Client: My target is ribosomal protein L25 from Buchnera aphidicola: METILNVNIRNLIGTNNINKLKNQNKCPAILYSIENKSVPIELDEKEIFKLKFMKNIYLKKIFIILNKKKYLVKIKEIQRHVFKNNILHIDFLFIKQIY

My starting nanobody is: EVQLVESGGGLVQPGGSLTLSCAASGFTFYNGVMAWYRQAPGKKRELVAAIFLFGFKSYMDSVKGRFTISRDNAKNSVYLQMNSLRAEDTAVYYCARLGPRSFRPDSWGQGTLVTVSS

Here is the predicted structure of the unmutated complex.
Amino acid sequence: METILNVNIRNLIGTNNINKLKNQNKCPAILYSIENKSVPIELDEKEIFKLKFMKNIYLKKIFIILNKKKYLVKIKEIQRHVFKNNILHIDFLFIKQIY
Amino acid sequence: EVQLVESGGGLVQPGGSLTLSCAASGFTFYNGVMAWYRQAPGKKRELVAAIFLFGFKSYMDSVKGRFTISRDNAKNSVYLQMNSLRAEDTAVYYCARLGPRSFRPDSWGQGTLVTVSS
Repeated sequence: METILNVNIRNLIGTNNINKLKNQNKCPAILYSIENKSVPIELDEKEIFKLKFMKNIYLKKIFIILNKKKYLVKIKEIQRHVFKNNILHIDFLFIKQIY
Repeated sequence: EVQLVESGGGLVQPGGSLTLSCAASGFTFYNGVMAWYRQAPGKKRELVAAIFLFGFKSYMDSVKGRFTISRDNAKNSVYLQMNSLRAEDTAVYYCARLGPRSFRPDSWGQGTLVTVSS
């Protein structure tokens, strides 16, 4: 079964962006390439929930939808809260653009 | 070491247009996260526009629809097309490279002055 995450560009303009994300139950993330290029993104609660039930999360390739474009990615790193096991931050590695 | 040189600033009347250019040089400068900031007298430097991986772009609300950031990788250059200029756009405009994880400036240009006045 293919996992598809719908994500949005994260707004860098303004102060306290991390506090805004916490108040909106959103998770910050980054989509990288290997060329020091990146785009700041965010996931809402619905998308975070999809990740909680994934098995072998670091071995799977998944899809993200960003601004109507589809990308094949893998999860490189997930930062979690020590006691709550909440996902705090996600690093996605770009593999290829589907469309 | 990365060097960023802005150009294209000047005096323009309200409603006018300018194109700012930022030429980048350095042995590894390429397709990084690039941005334009501006600083009006007595105010803090603020992020105006950024261009990210795959050409994704972000703009401050007050310039959306009026300003367009773009890049030309063959020329190692980043541009800011500014249309429908207003007096409030008067500032020194700075080109910056942002760290790919922090999205904070790690290199700055010296700036180019844009004055919008009747």

How does it sit?

Consultant: Every structure and binding effect here is a computed prediction, not a measurement. Numbering runs sequentially along each chain, without an antibody scheme.

The binder's CDR2 supplies a hydrophobic cluster. Its Leu53 pairs backbone to backbone with target Ser38, and its Phe52 covers target Leu12, Val39 and Pro40. Binder Phe54 meets target Tyr71 and Phe94, with binder Phe56 near target Leu66. In CDR3, Phe103 rests against target Ile30 and Pro40, and Arg101 forms a salt bridge with target Asp91.

Client: So if I introduce F56L, does binding go down?

Consultant: No, it is predicted to go up. Binder Phe56 touches target Ile9, Val39, Leu66 and Asn67, and leucine keeps all but Ile9. A smaller, branched hydrophobe may fit this patch more comfortably. This variant becomes the parent, the base for further edits.

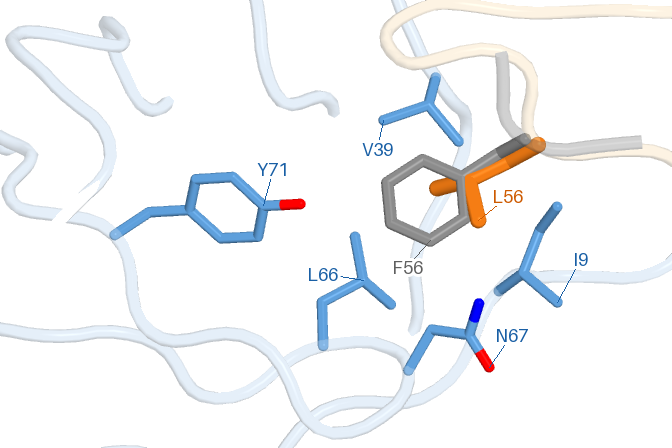
F56L, with the old side chain gray, the new one orange, and target Ile9, Val39, Leu66 and Asn67 blue. In every panel, a dashed line is a polar contact in that particular model; only those that persist from model to model count as bonds in the text.

Client: How does F54L fare against the parent?

Consultant: It fares worse in the prediction, so the parent stays. Both side chains reach target Tyr71 and Phe94, but a ring may suit those aromatic neighbours better.

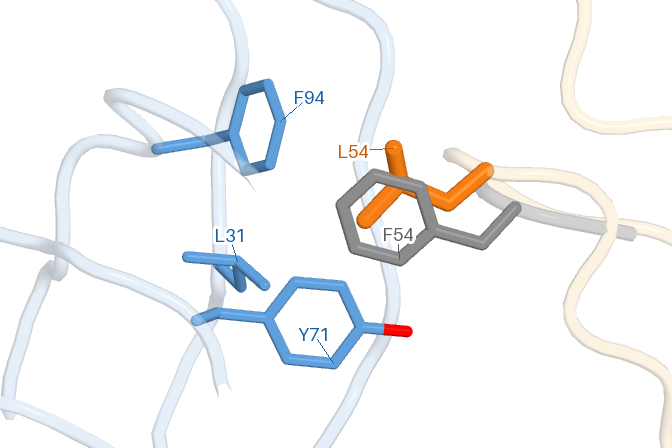
F54L beside target Leu31, Tyr71 and Phe94.

Client: What's the verdict on N31I+F54L+S58T?

Consultant: Unfavourable, with far weaker predicted binding and no reliable placement. In the parent, binder Asn31 leans on target Lys37, binder Phe54 meets the aromatic pair, and binder Ser58 grazes target Asn11. F54L may contribute, given its cost alone.

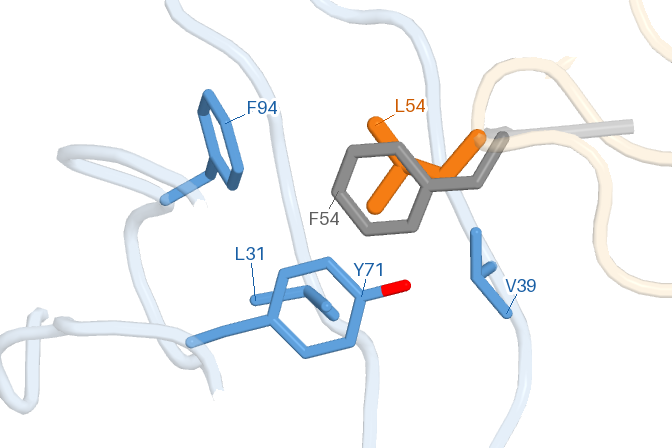
F54L with target Leu31, Val39, Tyr71 and Phe94.

Client: If I introduce F52I+L56T+Y59L, does binding drop?

Consultant: Yes, predicted binding drops steeply, leaving the pose uncertain. Binder Phe52 and Leu56 both cover target Val39, so removing a ring and adding a polar threonine plausibly weakens that cluster. Binder Tyr59 only brushes target Ile13.

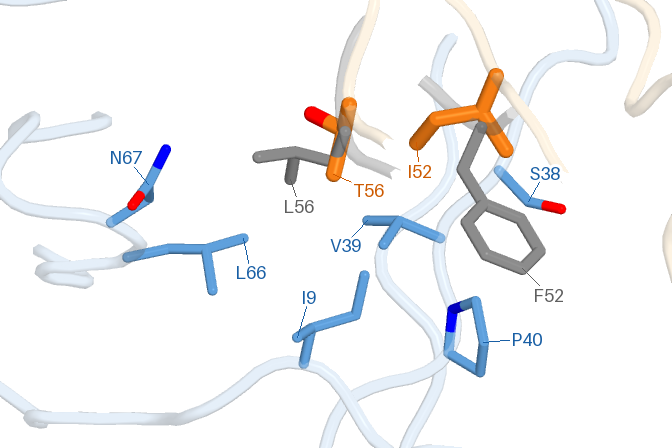
F52I+L56T laid onto the parent's pose, near target Ile9, Val39, Pro40 and Leu66.

Client: Briefly, how does V33L+S58I+R101L compare?

Consultant: It is predicted to fare far worse, with no dependable pose. Binder Arg101 hydrogen-bonds to target Tyr32 and pairs with target Asp91, and leucine can do neither. That is a likely cost, though the other edits add bulk where the parent makes only glancing contact.

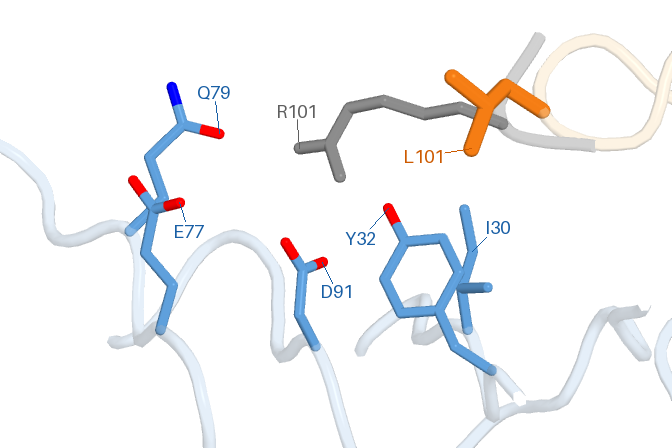
R101L with target Ile30, Tyr32 and Asp91.

Client: What's the verdict on Y30E?

Consultant: Neutral: predicted binding is about unchanged. Binder Tyr30 has no steady partner, whereas glutamate lies against target Lys37 with a backbone hydrogen bond. The added contact brings no clear gain, so the parent stays.

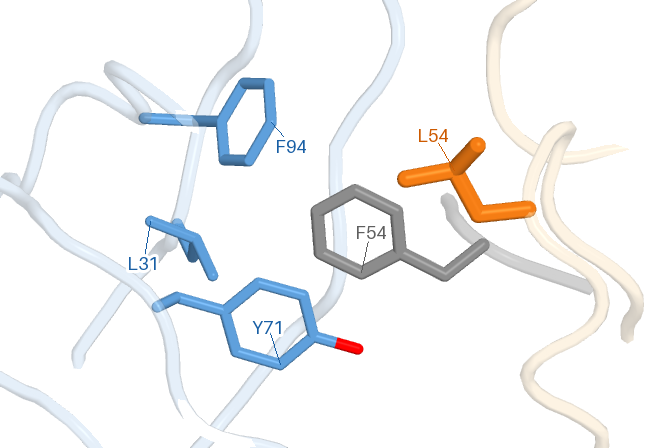
Y30E beside target Lys37.

Client: Does binding go down with A50L+F54L+P100V?

Consultant: Yes, it is predicted to fall sharply, and no clear pose emerges. Binder Pro100 sits against target Asn36 and makes a backbone hydrogen bond to target Ser38, an arrangement valine might loosen. The variant also loses the binder's Phe54 ring and enlarges its Ala50, which has no stable target contact.

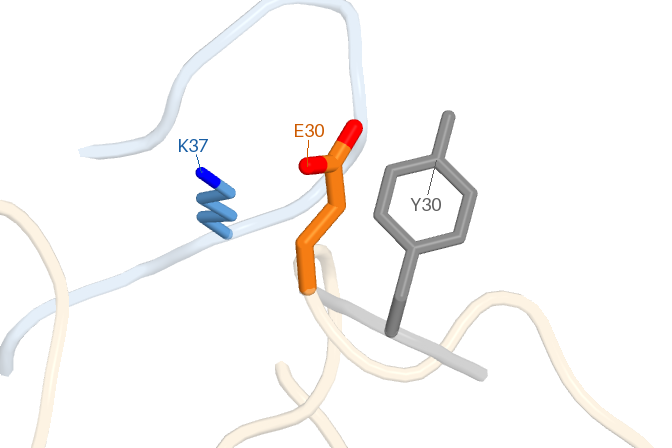
F54L laid onto the parent's pose, near target Leu31, Tyr71 and Phe94.

Client: How does F52Y+F54L+L56F fare?

Consultant: Far worse by prediction, without a trustworthy pose. It undoes the helpful leucine beside target Leu66, repeats F54L and adds a hydroxyl to the ring on target Pro40. The first two could explain the loss without implicating tyrosine.

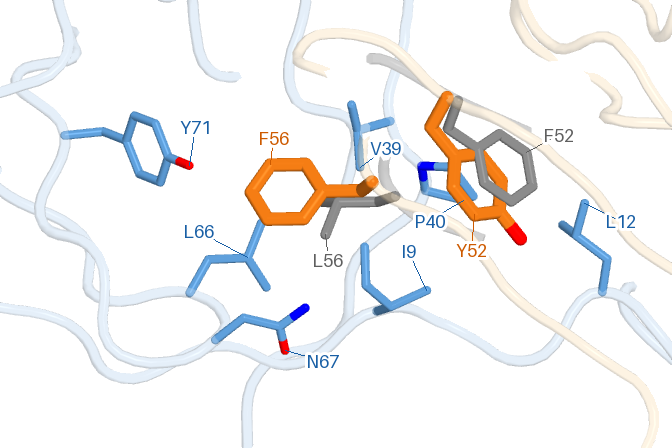
F52Y+L56F with target Ile9, Val39, Pro40 and Leu66.

Client: And the verdict on Y30E+F52Y+L53F?

Consultant: Favourable: predicted binding improves, making this the parent. Binder Phe53 keeps the backbone bond to target Ser38 and trades target Leu31 for Phe94. Binder Tyr52 covers target Ile9, Val39 and Pro40 as phenylalanine does, while binder Glu30 skims target Lys37. The new aromatic contact may help, but no edit earns sole credit.

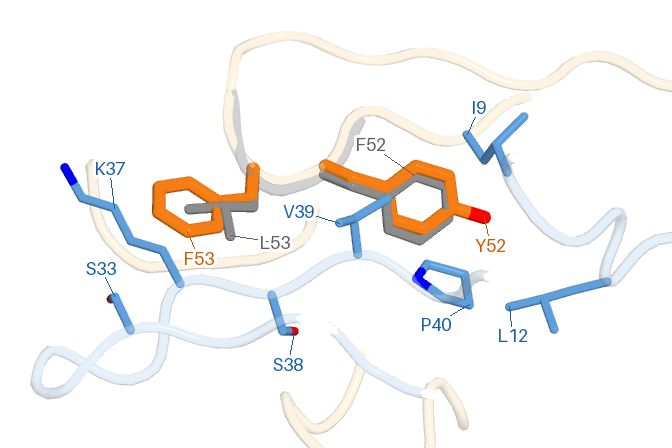
F52Y+L53F with target Ile9, Ser33, Lys37, Ser38, Val39 and Pro40.

Client: If I introduce N31I+L56Y+S102T, does binding go down?

Consultant: Yes, modelled binding drops heavily and placement becomes unreliable. Isoleucine cannot reproduce binder Asn31's hydrogen bond to the backbone of target Glu35, and tyrosine may crowd the patch around target Leu66. Binder Ser102 has no steady contact to lose.

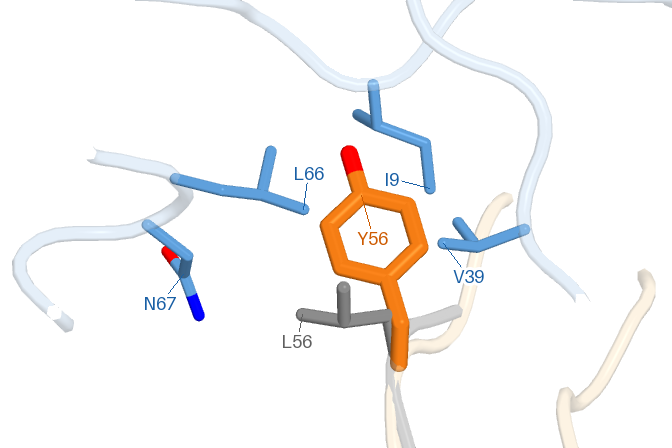
L56Y laid onto the parent's pose, near target Ile9, Val39, Leu66 and Asn67.

Client: How does E30D+L56V+F103Y compare with the parent?

Consultant: It is expected to bind far worse, with its pose unresolved. Binder Phe103 nestles among target Leu12, Ile30, Val39 and Pro40, where a hydroxyl could be costly to bury. Valine may also fall short of binder Leu56's partners.

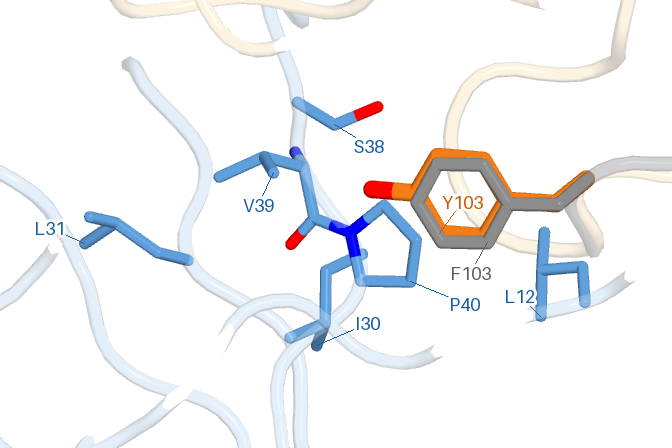
F103Y laid onto the parent's pose, among target Leu12, Ile30, Val39 and Pro40.

Client: What's the verdict on N31D+F54W+Y59N?

Consultant: Unfavourable, with far weaker computed binding and no settled pose. Binder Asp31 would bring negative charge near target Glu35, and tryptophan may overfill binder Phe54's place against target Leu31, Tyr71 and Phe94. Neither effect is isolated.

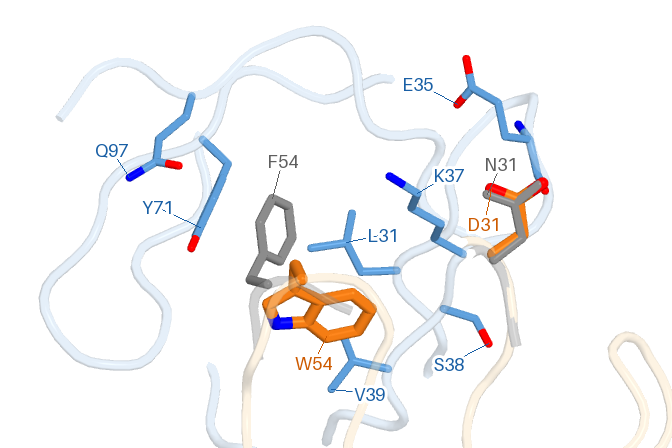
N31D+F54W laid onto the parent's pose, near target Leu31, Glu35, Lys37 and Tyr71.

Client: Does F54L+G55D+S58T lower binding?

Consultant: No, predicted binding rises, and all three edits carry forward. Unlike serine, binder Thr58 settles against target Ile9 and Asn11, and binder Tyr59 gains a backbone hydrogen bond to that asparagine. Binder Leu54 keeps target Tyr71 and Phe94 but loses target Leu31, while binder position 55 stays without a steady partner. Since F54L hurts alone in an earlier parent, the new contacts may offset its cost.

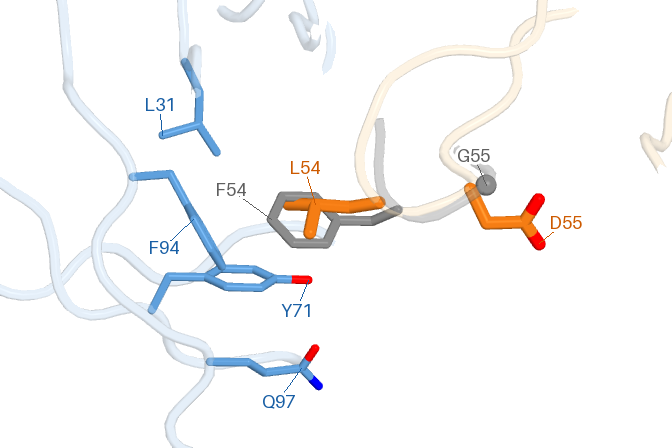
F54L+G55D with target Leu31, Tyr71, Phe94 and Gln97.

Client: How does P100S+R101L+F103V fare?

Consultant: Far worse in the prediction, with no convincing placement. CDR3 loses its proline against target Asn36, its salt bridge to target Asp91 and its ring against target Ile30. Any of these could matter.

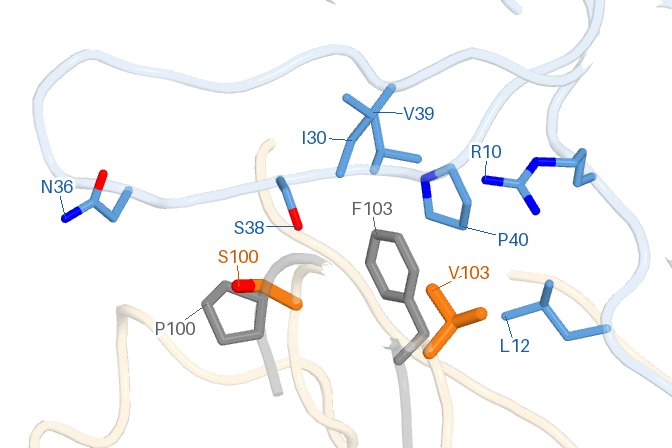
P100S+F103V with target Leu12, Ile30, Asn36, Ser38 and Pro40.

Client: Your verdict on N31L?

Consultant: Neutral: expected binding holds about steady, and the parent stays. Leucine gives up binder Asn31's contact with target Lys37, and binder Glu30 comes near the like-charged target Glu35. This edge of the interface seems tolerant.

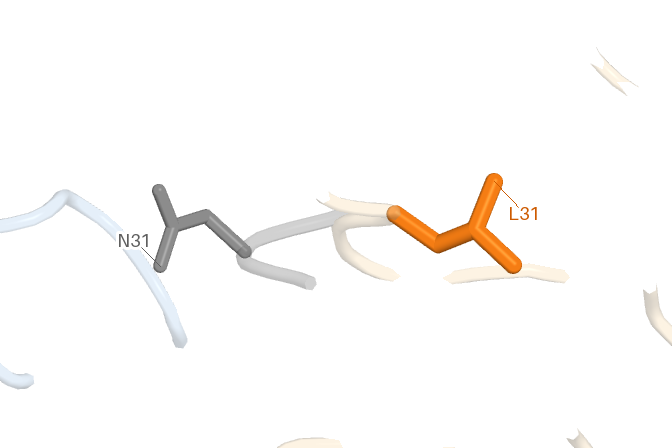
N31L, with the parent laid onto the variant's pose and no target residue close enough to draw.

Client: So if I introduce G32A, does binding go down?

Consultant: No, it is predicted to go up, and this becomes the parent. Neither residue steadily touches the target, but binder Phe53 gains target Leu31 and binder Arg101 regains target Tyr32. Alanine restricts the backbone more than glycine, so it may help indirectly by steadying the loop.

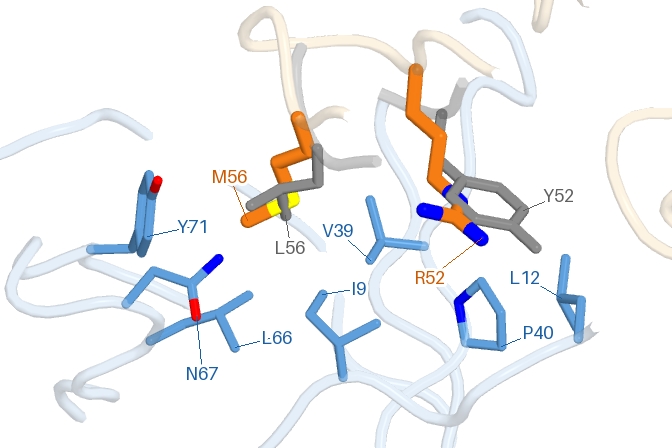
G32A, with no target residue close enough to draw.

Client: How does Y52A+F53Y+K57R compare?

Consultant: It is predicted to fare far worse and cannot be placed reliably. Alanine removes the ring covering target Ile9, Val39 and Pro40, and tyrosine adds a hydroxyl to the ring beside target Leu31 and Phe94. Either could hurt, whereas binder Lys57 only grazes target Ile9.

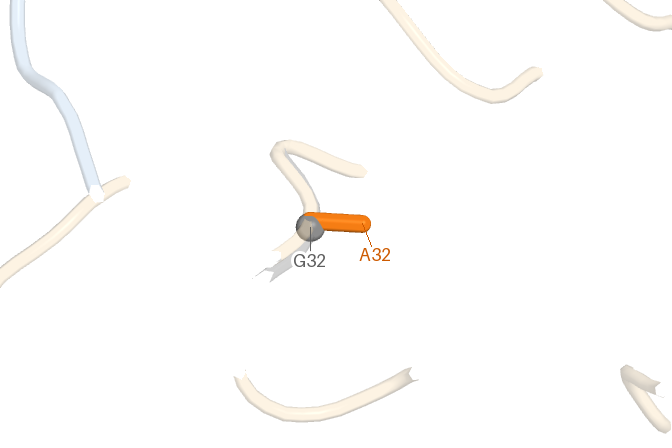
Y52A+F53Y with target Ile9, Ser38, Val39, Pro40 and Phe94.

Client: Which design comes out best?

Consultant: The one carrying Y30E+G32A+F52Y+L53F+F54L+G55D+F56L+S58T, predicted to bind far better than the start, with a confidently modelled interface: EVQLVESGGGLVQPGGSLTLSCAASGFTFENAVMAWYRQAPGKKRELVAAIYFLDLKTYMDSVKGRFTISRDNAKNSVYLQMNSLRAEDTAVYYCARLGPRSFRPDSWGQGTLVTVSS

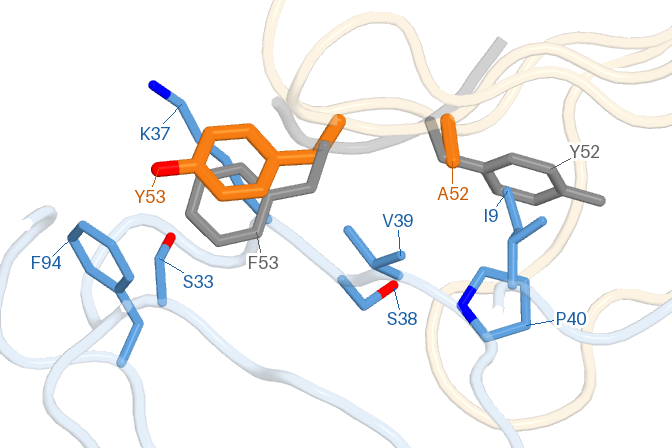

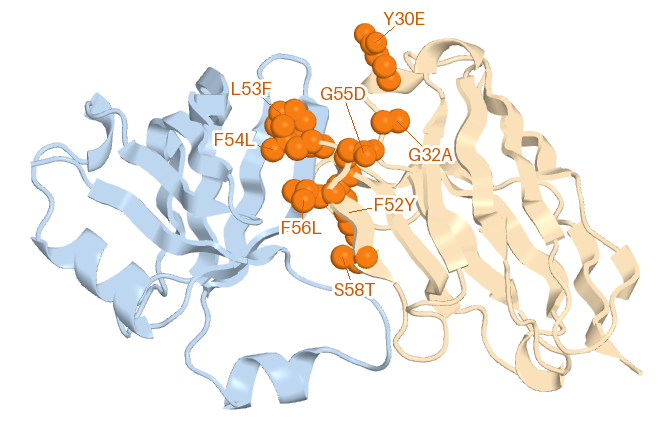

The final complex, with the target pale blue, the binder pale orange and side chains that differ from the start as orange spheres.

Client: What does this target want from a binder?

Consultant: The predictions favour hydrophobic cover around the target strand from Lys37 to Pro40, anchored by hydrogen bonds to its Ser38. On the binder, that means aromatic rings at 52, 53 and 103, leucine rather than phenylalanine at 56, and proline at 100. They also favour binder Arg101 opposite target Asp91, binder Thr58 against target Ile9 and Asn11, and a supporting alanine at binder position 32.

Binder positions 30 and 31 tolerate some change, while leucine at 54 appears in an improved variant only alongside other edits. The predictions argue against stripping the central rings, removing the salt bridge or making position 56 bulky or polar, though most of those warnings rest on combined edits.